The starting design is a 126-residue nanobody (VHH) set against an Impact N-terminal domain-containing protein from Bacillota. Its CDR1 loop lies on the target's strands, CDR3 runs along a neighbouring helix, and CDR2 reaches toward the end of that helix. Every structure and outcome here is computed, and none is measured.

Target sequence: MKLIKTNTIEIKKSKFLAYNYTITSQDEVKEILQNLKDEHKKARHIVYAYKLPNTAGKSDDKEPRGTAGLPLYNILELNNKENTLLVVVRYFGGTKLGAGPLTRAYKNAGISVLN

Starting binder: EVQLLESGGGLVQAGDSLRLSCAASGRNLIILYMGWFRQAPGKEREFVAAIRVIGDETYYADSVKGRFTISRDNAKNTVYLQMNSLKPEDTAIYYCAARVEPRRRFSLSQDGFDYWGQGTQVTVSS

Folding the sequences together gives this model.
Amino acid sequence: MKLIKTNTIEIKKSKFLAYNYTITSQDEVKEILQNLKDEHKKARHIVYAYKLPNTAGKSDDKEPRGTAGLPLYNILELNNKENTLLVVVRYFGGTKLGAGPLTRAYKNAGISVLN
Amino acid sequence: EVQLLESGGGLVQAGDSLRLSCAASGRNLIILYMGWFRQAPGKEREFVAAIRVIGDETYYADSVKGRFTISRDNAKNTVYLQMNSLKPEDTAIYYCAARVEPRRRFSLSQDGFDYWGQGTQVTVSS
């Protein structure tokens, strides 16, 4: 597994920390997610999407359904990414985002680490 | 890749102060911690101080608490180490370090840091 690129975006004091990893297996996905969970214990959400040759997955991690994991998964699909895991770690900033802005925040965070 | 450039080292007398700077540059990577280690001749490199970039939480080795202060400048992507009441025992090469890779364990040992500067010499005469 290899960390390719990271970026932070901030929207209404919420911080979205984007990570792009090259992966070869679901075991690497599990390891990366555990590392991020332990590093970011105070984060509210750890959202992800991945594609491997034989399987794929995504998670909203307690964000409203379809607002977080699906935007990241769509990024992988539209850009024909394989062997790739996108993770976005969110620290809540005190101001709620609506579903539209939240979806755009996760999309923009994921796009910012694609290359 | 993150590159770290230290400055501010030098020769001073016991009781003097020095301020070290470390500027980070490179790709747009999330830096989780920035910190300082030091290595005296014939000794292992030891932790001095660190700051967690998100939240500005600070950590100090017992030997420097109350004398050294770590701080950060967001606009310049720079960390500082203010060293007051310097002692001959503080003589060492001081290394800036950065942690980028997320890890399972919270650790401020050498293994917890991914990028290192070339070091700057601090010499404290009696």

Numbering is sequential along each chain and follows no antibody scheme. In CDR1, binder I30 hydrogen-bonds through its backbone to target T6 and rests against T6, N7, L17 and Y19. In CDR2, I54 lies on target L17 and Y91, while R52 hydrogen-bonds to Y91 and the backbone of target E39.

Much of the binder converges on E39: L32 leans against it, R99 forms a salt bridge with it, and the backbone of R103 hydrogen-bonds to it. Binder P102 nestles among target Y19, N35, L36 and E39. Binder R104 lies along target Q34, N35 and D38, and binder E101 touches target L3.

Each candidate is compared with its parent, the best design so far. Substitutions always refer to the binder.

## Candidate 1: G55D

Predicted binding by the G55D variant surpasses that of the parent. The CDR2 glycine has no steady contact, whereas the aspartate just reaches target K42. Binder R52 gives up its hydrogen bond to the E39 backbone and also comes near K42. A carboxylate may help by offsetting these neighbouring positive charges. G55D is carried forward.

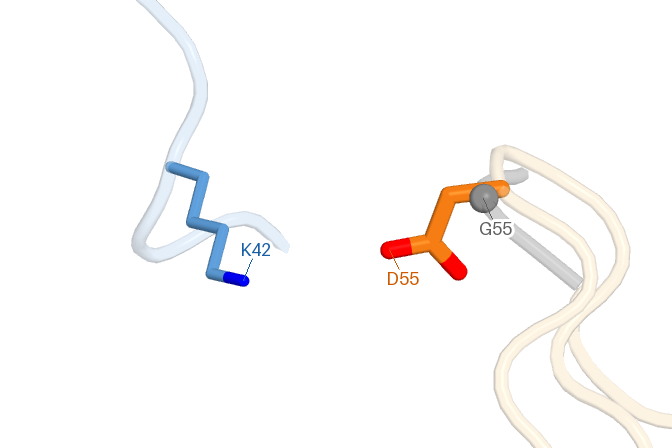
G55D beside target K42, with the old side chain in gray, the new one in orange and the target in blue. Here and below, any dashes link polar atoms that lie close in one sampled model; the description keeps to bonds found in a majority of the models.

## Candidate 2: Y33A+R104E

Carrying Y33A+R104E, the modelled complex appears far less stable than the parent. In the parent, Y33 only grazes target E39, while R104 lies along Q34, N35 and D38. The variant cannot be placed reliably on the target. Glutamate near the acidic D38 would plausibly be repelled, although removing the tyrosine ring may also matter. The parent stays.

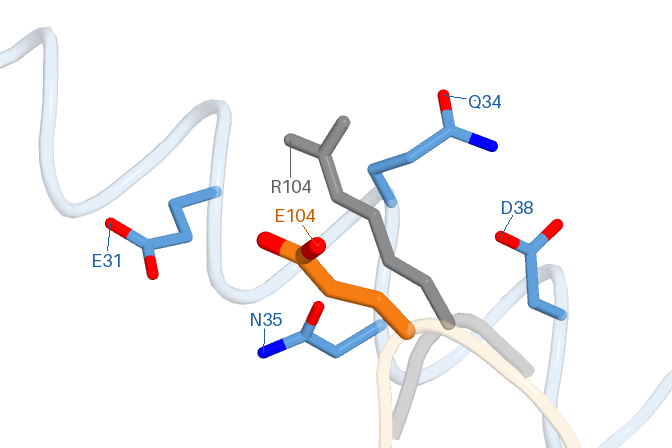
R104E laid onto the parent's pose, near target E31, Q34, N35 and D38.

## Candidate 3: E101I+R105F

Predicted affinity for E101I+R105F is improved. E101 in the parent brushes target L3 and E39, and isoleucine brushes only E39. Position 105 has no steady contact before or after, but binder R104 gains a salt bridge with target D38. Removing a negative charge near an acidic helix may help, as may a shift in CDR3, though neither substitution can be credited alone. Both are kept.

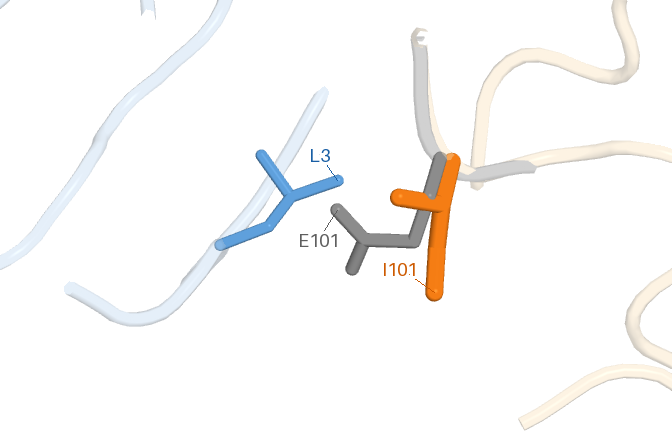
E101I with target L3.

## Candidate 4: R103H+R104N

Modelling suggests that with R103H+R104N the binder loses much of its affinity. The parent's R103 binds target E39 through its backbone, while R104 touches Q34, makes a backbone hydrogen bond to N35 and pairs with D38. No dependable pose emerges for the variant. Asparagine is short and neutral, so loss of the salt bridge is a likely contributor, and histidine may also disturb the loop. Neither is kept.

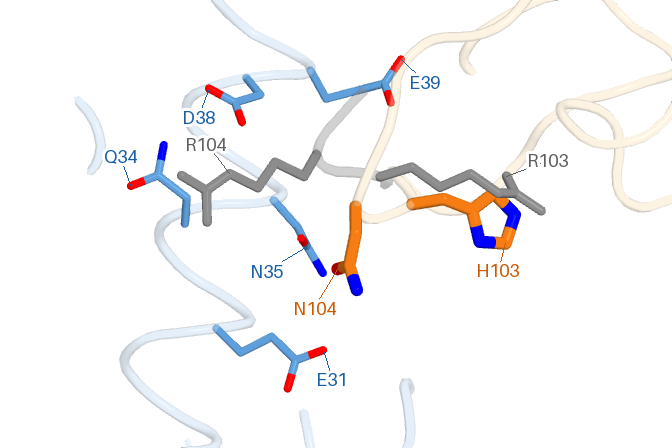
R103H+R104N laid onto the parent's pose, with target Q34, N35, D38 and E39.

## Candidate 5: N28S+L29T

Introducing N28S+L29T raises the binder's predicted affinity. Serine preserves the hydrogen bond that N28 makes to target N7 in the parent, and threonine, like leucine, only skims target T6. The contacts therefore do not explain the gain, although smaller polar side chains may suit this stretch of CDR1. Both substitutions pass into the new parent.

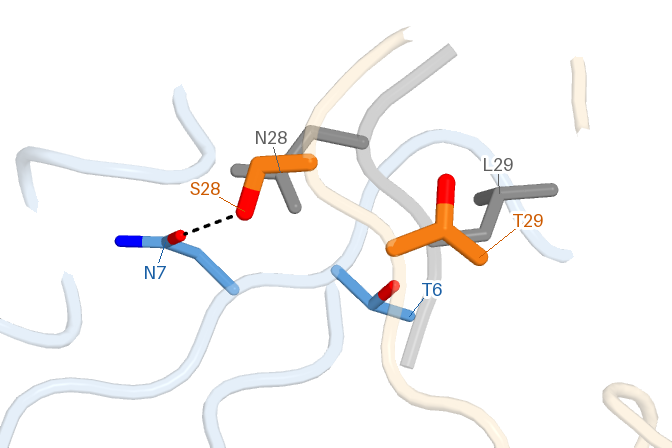
N28S+L29T next to target T6 and N7.

## Candidate 6: P102T

The prediction for P102T is sharply reduced binding. Proline fits among target Y19, N35, L36 and E39. Threonine keeps N35 and E39 but loses the more hydrophobic Y19 and L36, and binder R104 loses its backbone hydrogen bond to N35. The proline ring probably both fills this recess and restrains the CDR3 backbone. Proline stays.

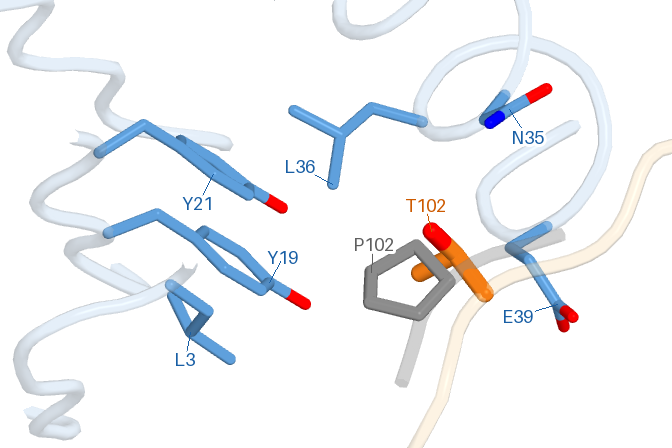
P102T among target Y19, N35, L36 and E39.

## Candidate 7: R27I+R99H

Computed binding by the R27I+R99H variant trails far behind that of the parent. Neither residue at position 27 makes a steady contact. Histidine at 99 still touches and hydrogen-bonds to target E39, but the salt bridge is gone. Since histidine is mostly uncharged at neutral pH, the result suggests that E39 needs a charged partner, though R27I may share the cost. The pair is dropped.

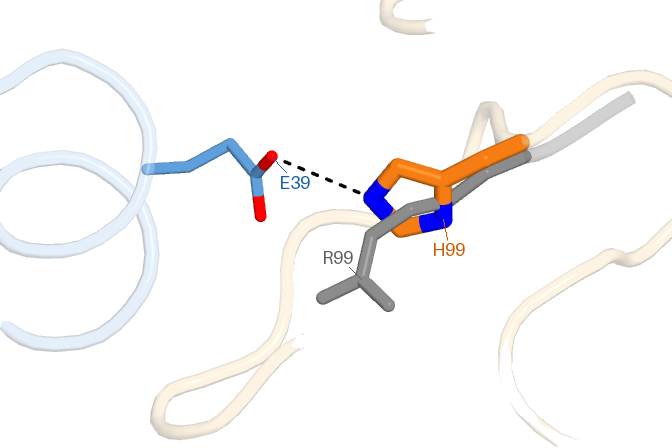
R99H beside target E39.

## Candidate 8: L32R

With L32R, the predicted complex appears much less stable than the parent. Leucine rests against target E39, and the arginine variant has no trustworthy pose. A positive charge might seem suited to a glutamate, but E39 already pairs with binder R99. Another long cation may crowd the site or repel that partner. The parent is unchanged.

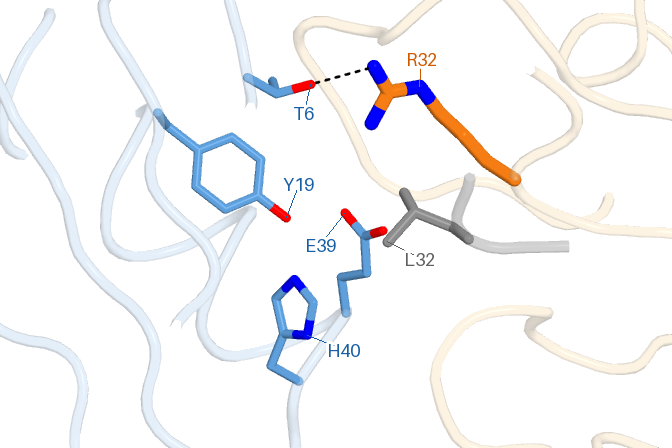
L32R with target T6, Y19, E39 and H40.

## Candidate 9: L32I

Predicted affinity for L32I is essentially unaltered. Isoleucine lies against target E39 just as leucine does. Taken with L32R, this suggests that the position suits a medium-sized hydrophobic side chain and tolerates a change in branching. With no clear gain, leucine is retained.

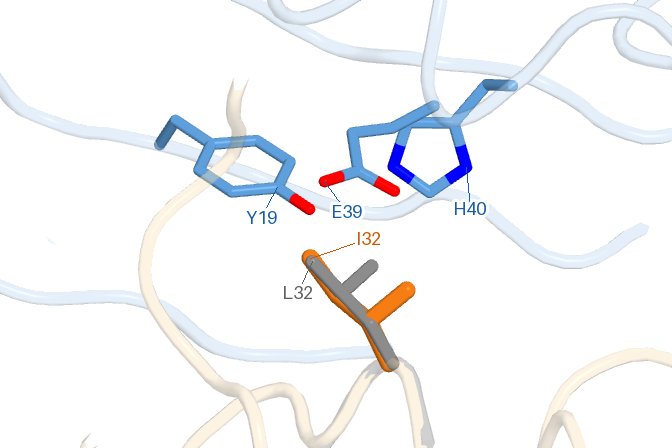
L32I near target Y19, E39 and H40.

## Candidate 10: I30F

Modelling suggests that the binder loses affinity with I30F. The backbone hydrogen bond to target T6 survives, but phenylalanine packs against T8 and L17, giving up isoleucine's packing with T6, N7 and Y19. In CDR3, P102 loses target N35 and R104 loses its salt bridge with D38. The larger ring seems to fit differently enough to disturb the binder's seat on the helix. It is not adopted.

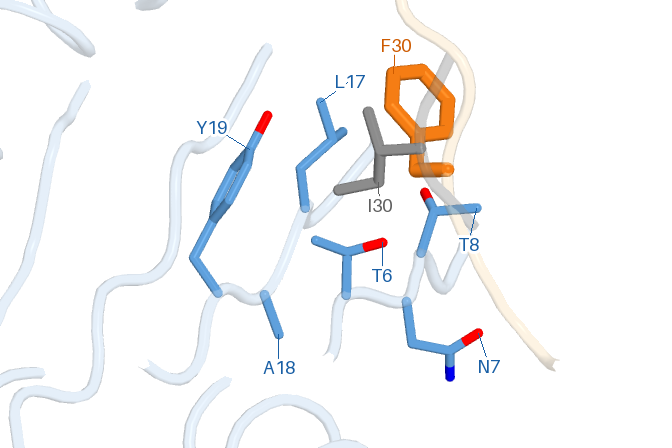
I30F against target T6, N7, T8, L17 and Y19.

## Candidate 11: S28T+D55T

Introducing S28T+D55T lowers the expected affinity. Position 28 trades its hydrogen bond to target N7 for packing against L3, K5 and T6, and binder R27 and T29 gain hydrogen bonds to T6. Meanwhile, threonine at 55 loses the salt bridge that D55 makes with target K42 in this parent. Binder R52 moves away from K42, and R104 loses its bonds to N35 and D38. The new CDR1 contacts apparently do not repay these losses, and the parent stays.

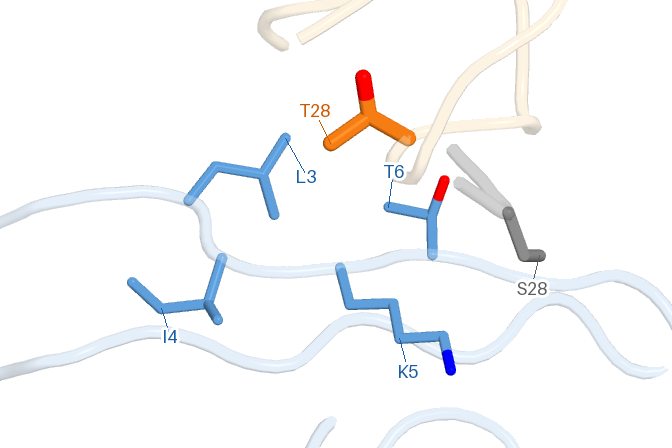
S28T with target L3, I4, K5 and T6, the old binder laid onto the new pose.

## Candidate 12: T29I+I30E

The prediction for T29I+I30E is reduced binding. Position 29 goes from grazing target T6 to resting on L3. Glutamate at 30 keeps the backbone bond and most of the packing but loses Y19. The backbones of binder S28 and I54 gain hydrogen bonds to target T6 and K15, respectively, while R104 loses its bond to N35. A charge against the hydrophobic L17 is plausibly costly, though its effect is not isolated. Neither substitution is kept.

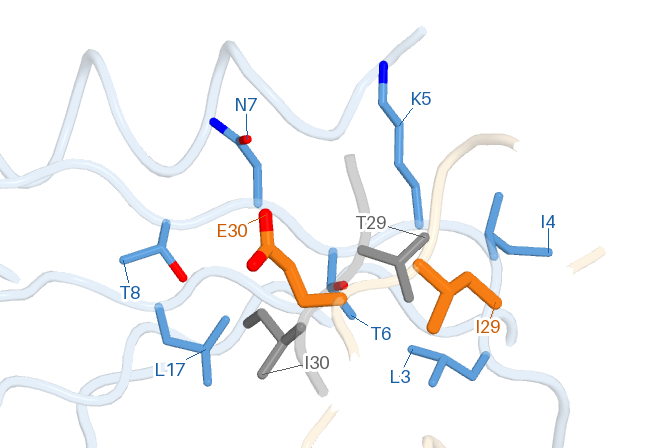
T29I+I30E with target L3, T6, N7 and L17.

## Candidate 13: R27A+I54N

Predicted binding by the R27A+I54N variant falls far short of the parent's. R27 has no steady contact in the parent, whereas I54 lies against target Y91. The variant finds no convincing placement. A polar amide is probably a poor replacement for isoleucine against the aromatic ring, but an indirect role for R27 cannot be excluded. The parent stands.

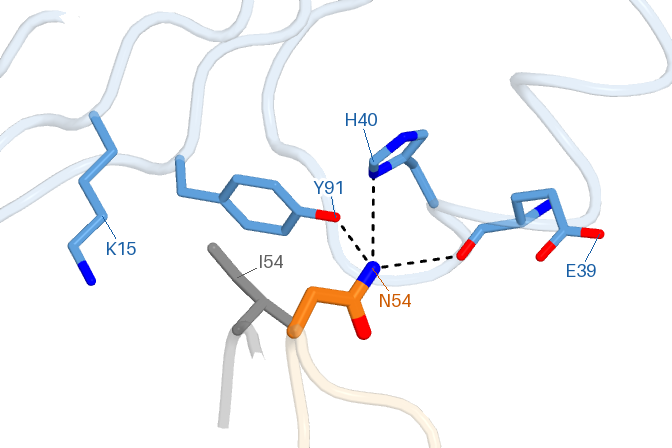
I54N near target K15, E39, H40 and Y91.

## Candidate 14: I30N+R103H

Carrying I30N+R103H, the modelled complex appears far less stable than the parent. Both original residues make backbone hydrogen bonds, I30 to target T6 and R103 to E39. The replacements could in principle do the same, yet the variant's pose is too uncertain to read. Asparagine may match L17 and Y19 poorly, and histidine may reshape CDR3. Both are discarded.

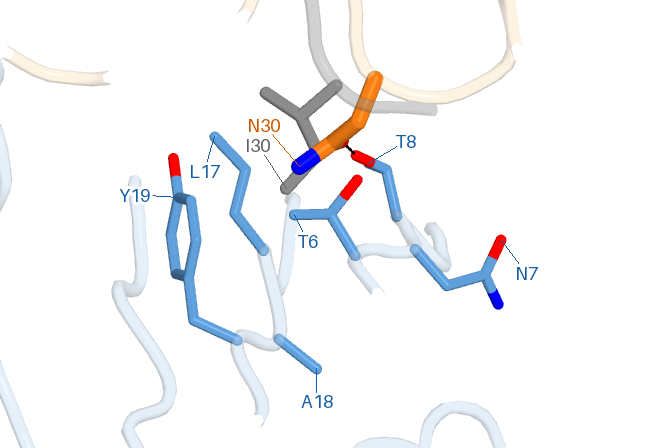
I30N with target T6, N7, L17 and Y19.

## Candidate 15: R27F+I30L

Predicted affinity for R27F+I30L is severely compromised. Position 27 still makes no steady contact. Leucine at 30 keeps the backbone bond to target T6 but packs only against L17. Binder T29 settles onto target L3 and T6 and I54 gains a backbone bond to K15, while D55 loses its salt bridge with K42. Isoleucine's shape, beyond its hydrophobicity, may matter here, although R27F could contribute. The pair is not kept.

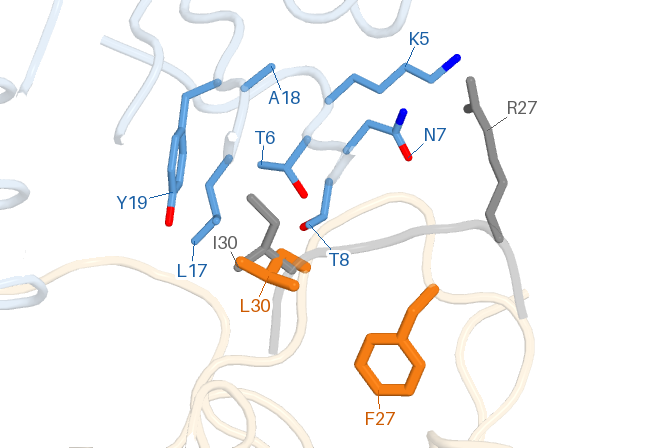
R27F+I30L with target K5, T6, N7, L17 and Y19.

## Candidate 16: P102L

Modelling suggests a large loss of affinity with P102L. The parent's proline sits among target Y19, N35, L36 and E39, and the leucine variant yields no reliable pose. Both polar threonine and hydrophobic leucine fare badly, which points to proline's compact ring and constrained backbone as the useful features. Proline is retained.

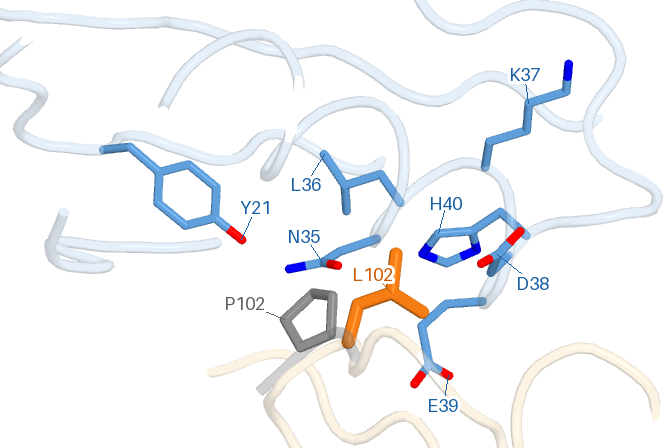
P102L laid onto the parent's pose, near target Y21, N35, L36 and E39.

## Candidate 17: I54L+R99V

Introducing I54L+R99V greatly lowers the computed affinity. Leucine at 54 preserves the contact with target Y91, but valine at 99 loses the salt bridge and has no steady contact. Binder Y33 and R52 pick up hydrogen bonds to E39, while R52 and D55 both leave target K42. As with R99H, hydrogen bonds seem unable to replace the charge pair, although I54L may add to the loss. The parent stays.

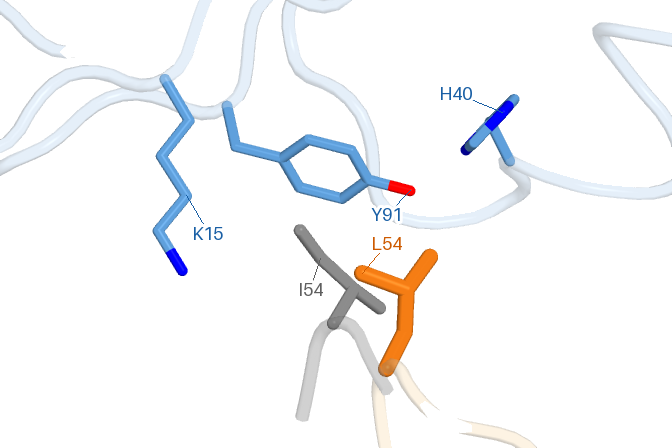
I54L beside target K15, H40 and Y91.

## Candidate 18: R104W

The prediction for R104W is greatly reduced binding. Arginine lies along target Q34, bonds to N35 through its backbone and pairs with D38, whereas the tryptophan variant cannot be positioned with confidence. This substitution isolates position 104. Together with the glutamate and asparagine variants, it suggests that the helix prefers a long, flexible, positive side chain, for which aromatic bulk is no substitute. Arginine is kept.

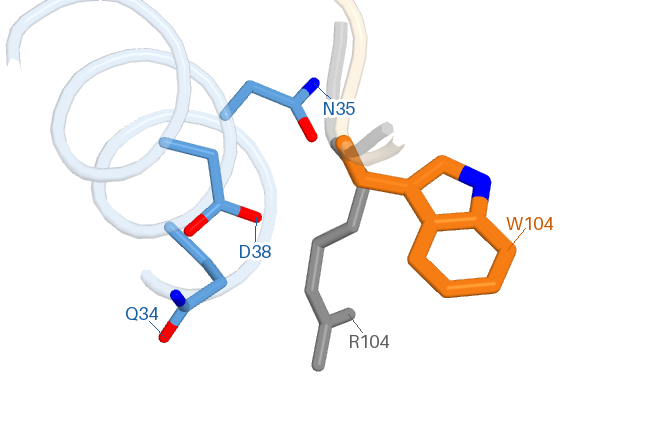
R104W laid onto the parent's pose, with target Q34, N35 and D38.

## The resulting design

The best design is candidate 5, which carries N28S+L29T+G55D+E101I+R105F. It is predicted to bind far better than the starting design, and its interface is modelled with confidence.

Final binder: EVQLLESGGGLVQAGDSLRLSCAASGRSTIILYMGWFRQAPGKEREFVAAIRVIDDETYYADSVKGRFTISRDNAKNTVYLQMNSLKPEDTAIYYCAARVIPRRFFSLSQDGFDYWGQGTQVTVSS

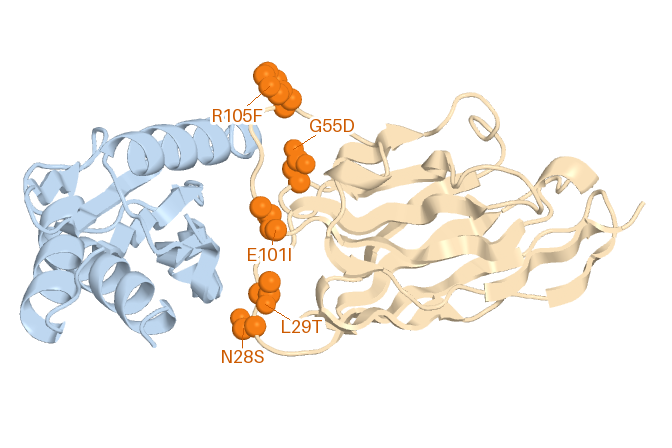
The whole final complex, with the target in pale blue, the binder in pale orange and the side chains that differ from the start as orange spheres.

## What this target wants from a binder

At the target's acidic helix, the predictions favor arginine at binder positions 99 and 104, paired with E39 and D38 respectively. They favor proline at 102 against target Y19 and L36, a backbone at 103 placed to bond with E39, and leucine or isoleucine at 32. Isoleucine at 101 and phenylalanine at 105 are favored as a pair, despite little direct contact.

On the strands, they favor isoleucine at binder position 30, spanning target T6, N7, L17 and Y19, and probably a hydrophobic residue at 54 against Y91. At the edges, they favor aspartate at 55 facing target K42, and serine at 28, bonded to N7, together with threonine at 29.

The predictions argue against replacing binder P102, placing arginine at 32, or putting an aromatic ring at 30 or 104. Less directly, paired substitutions warn against removing the positive charge at 99 or 104 and against polar residues at 30 or 54. Binder R27 and R103 change only alongside other residues, always with a large predicted loss, so their side chains cannot be assumed dispensable.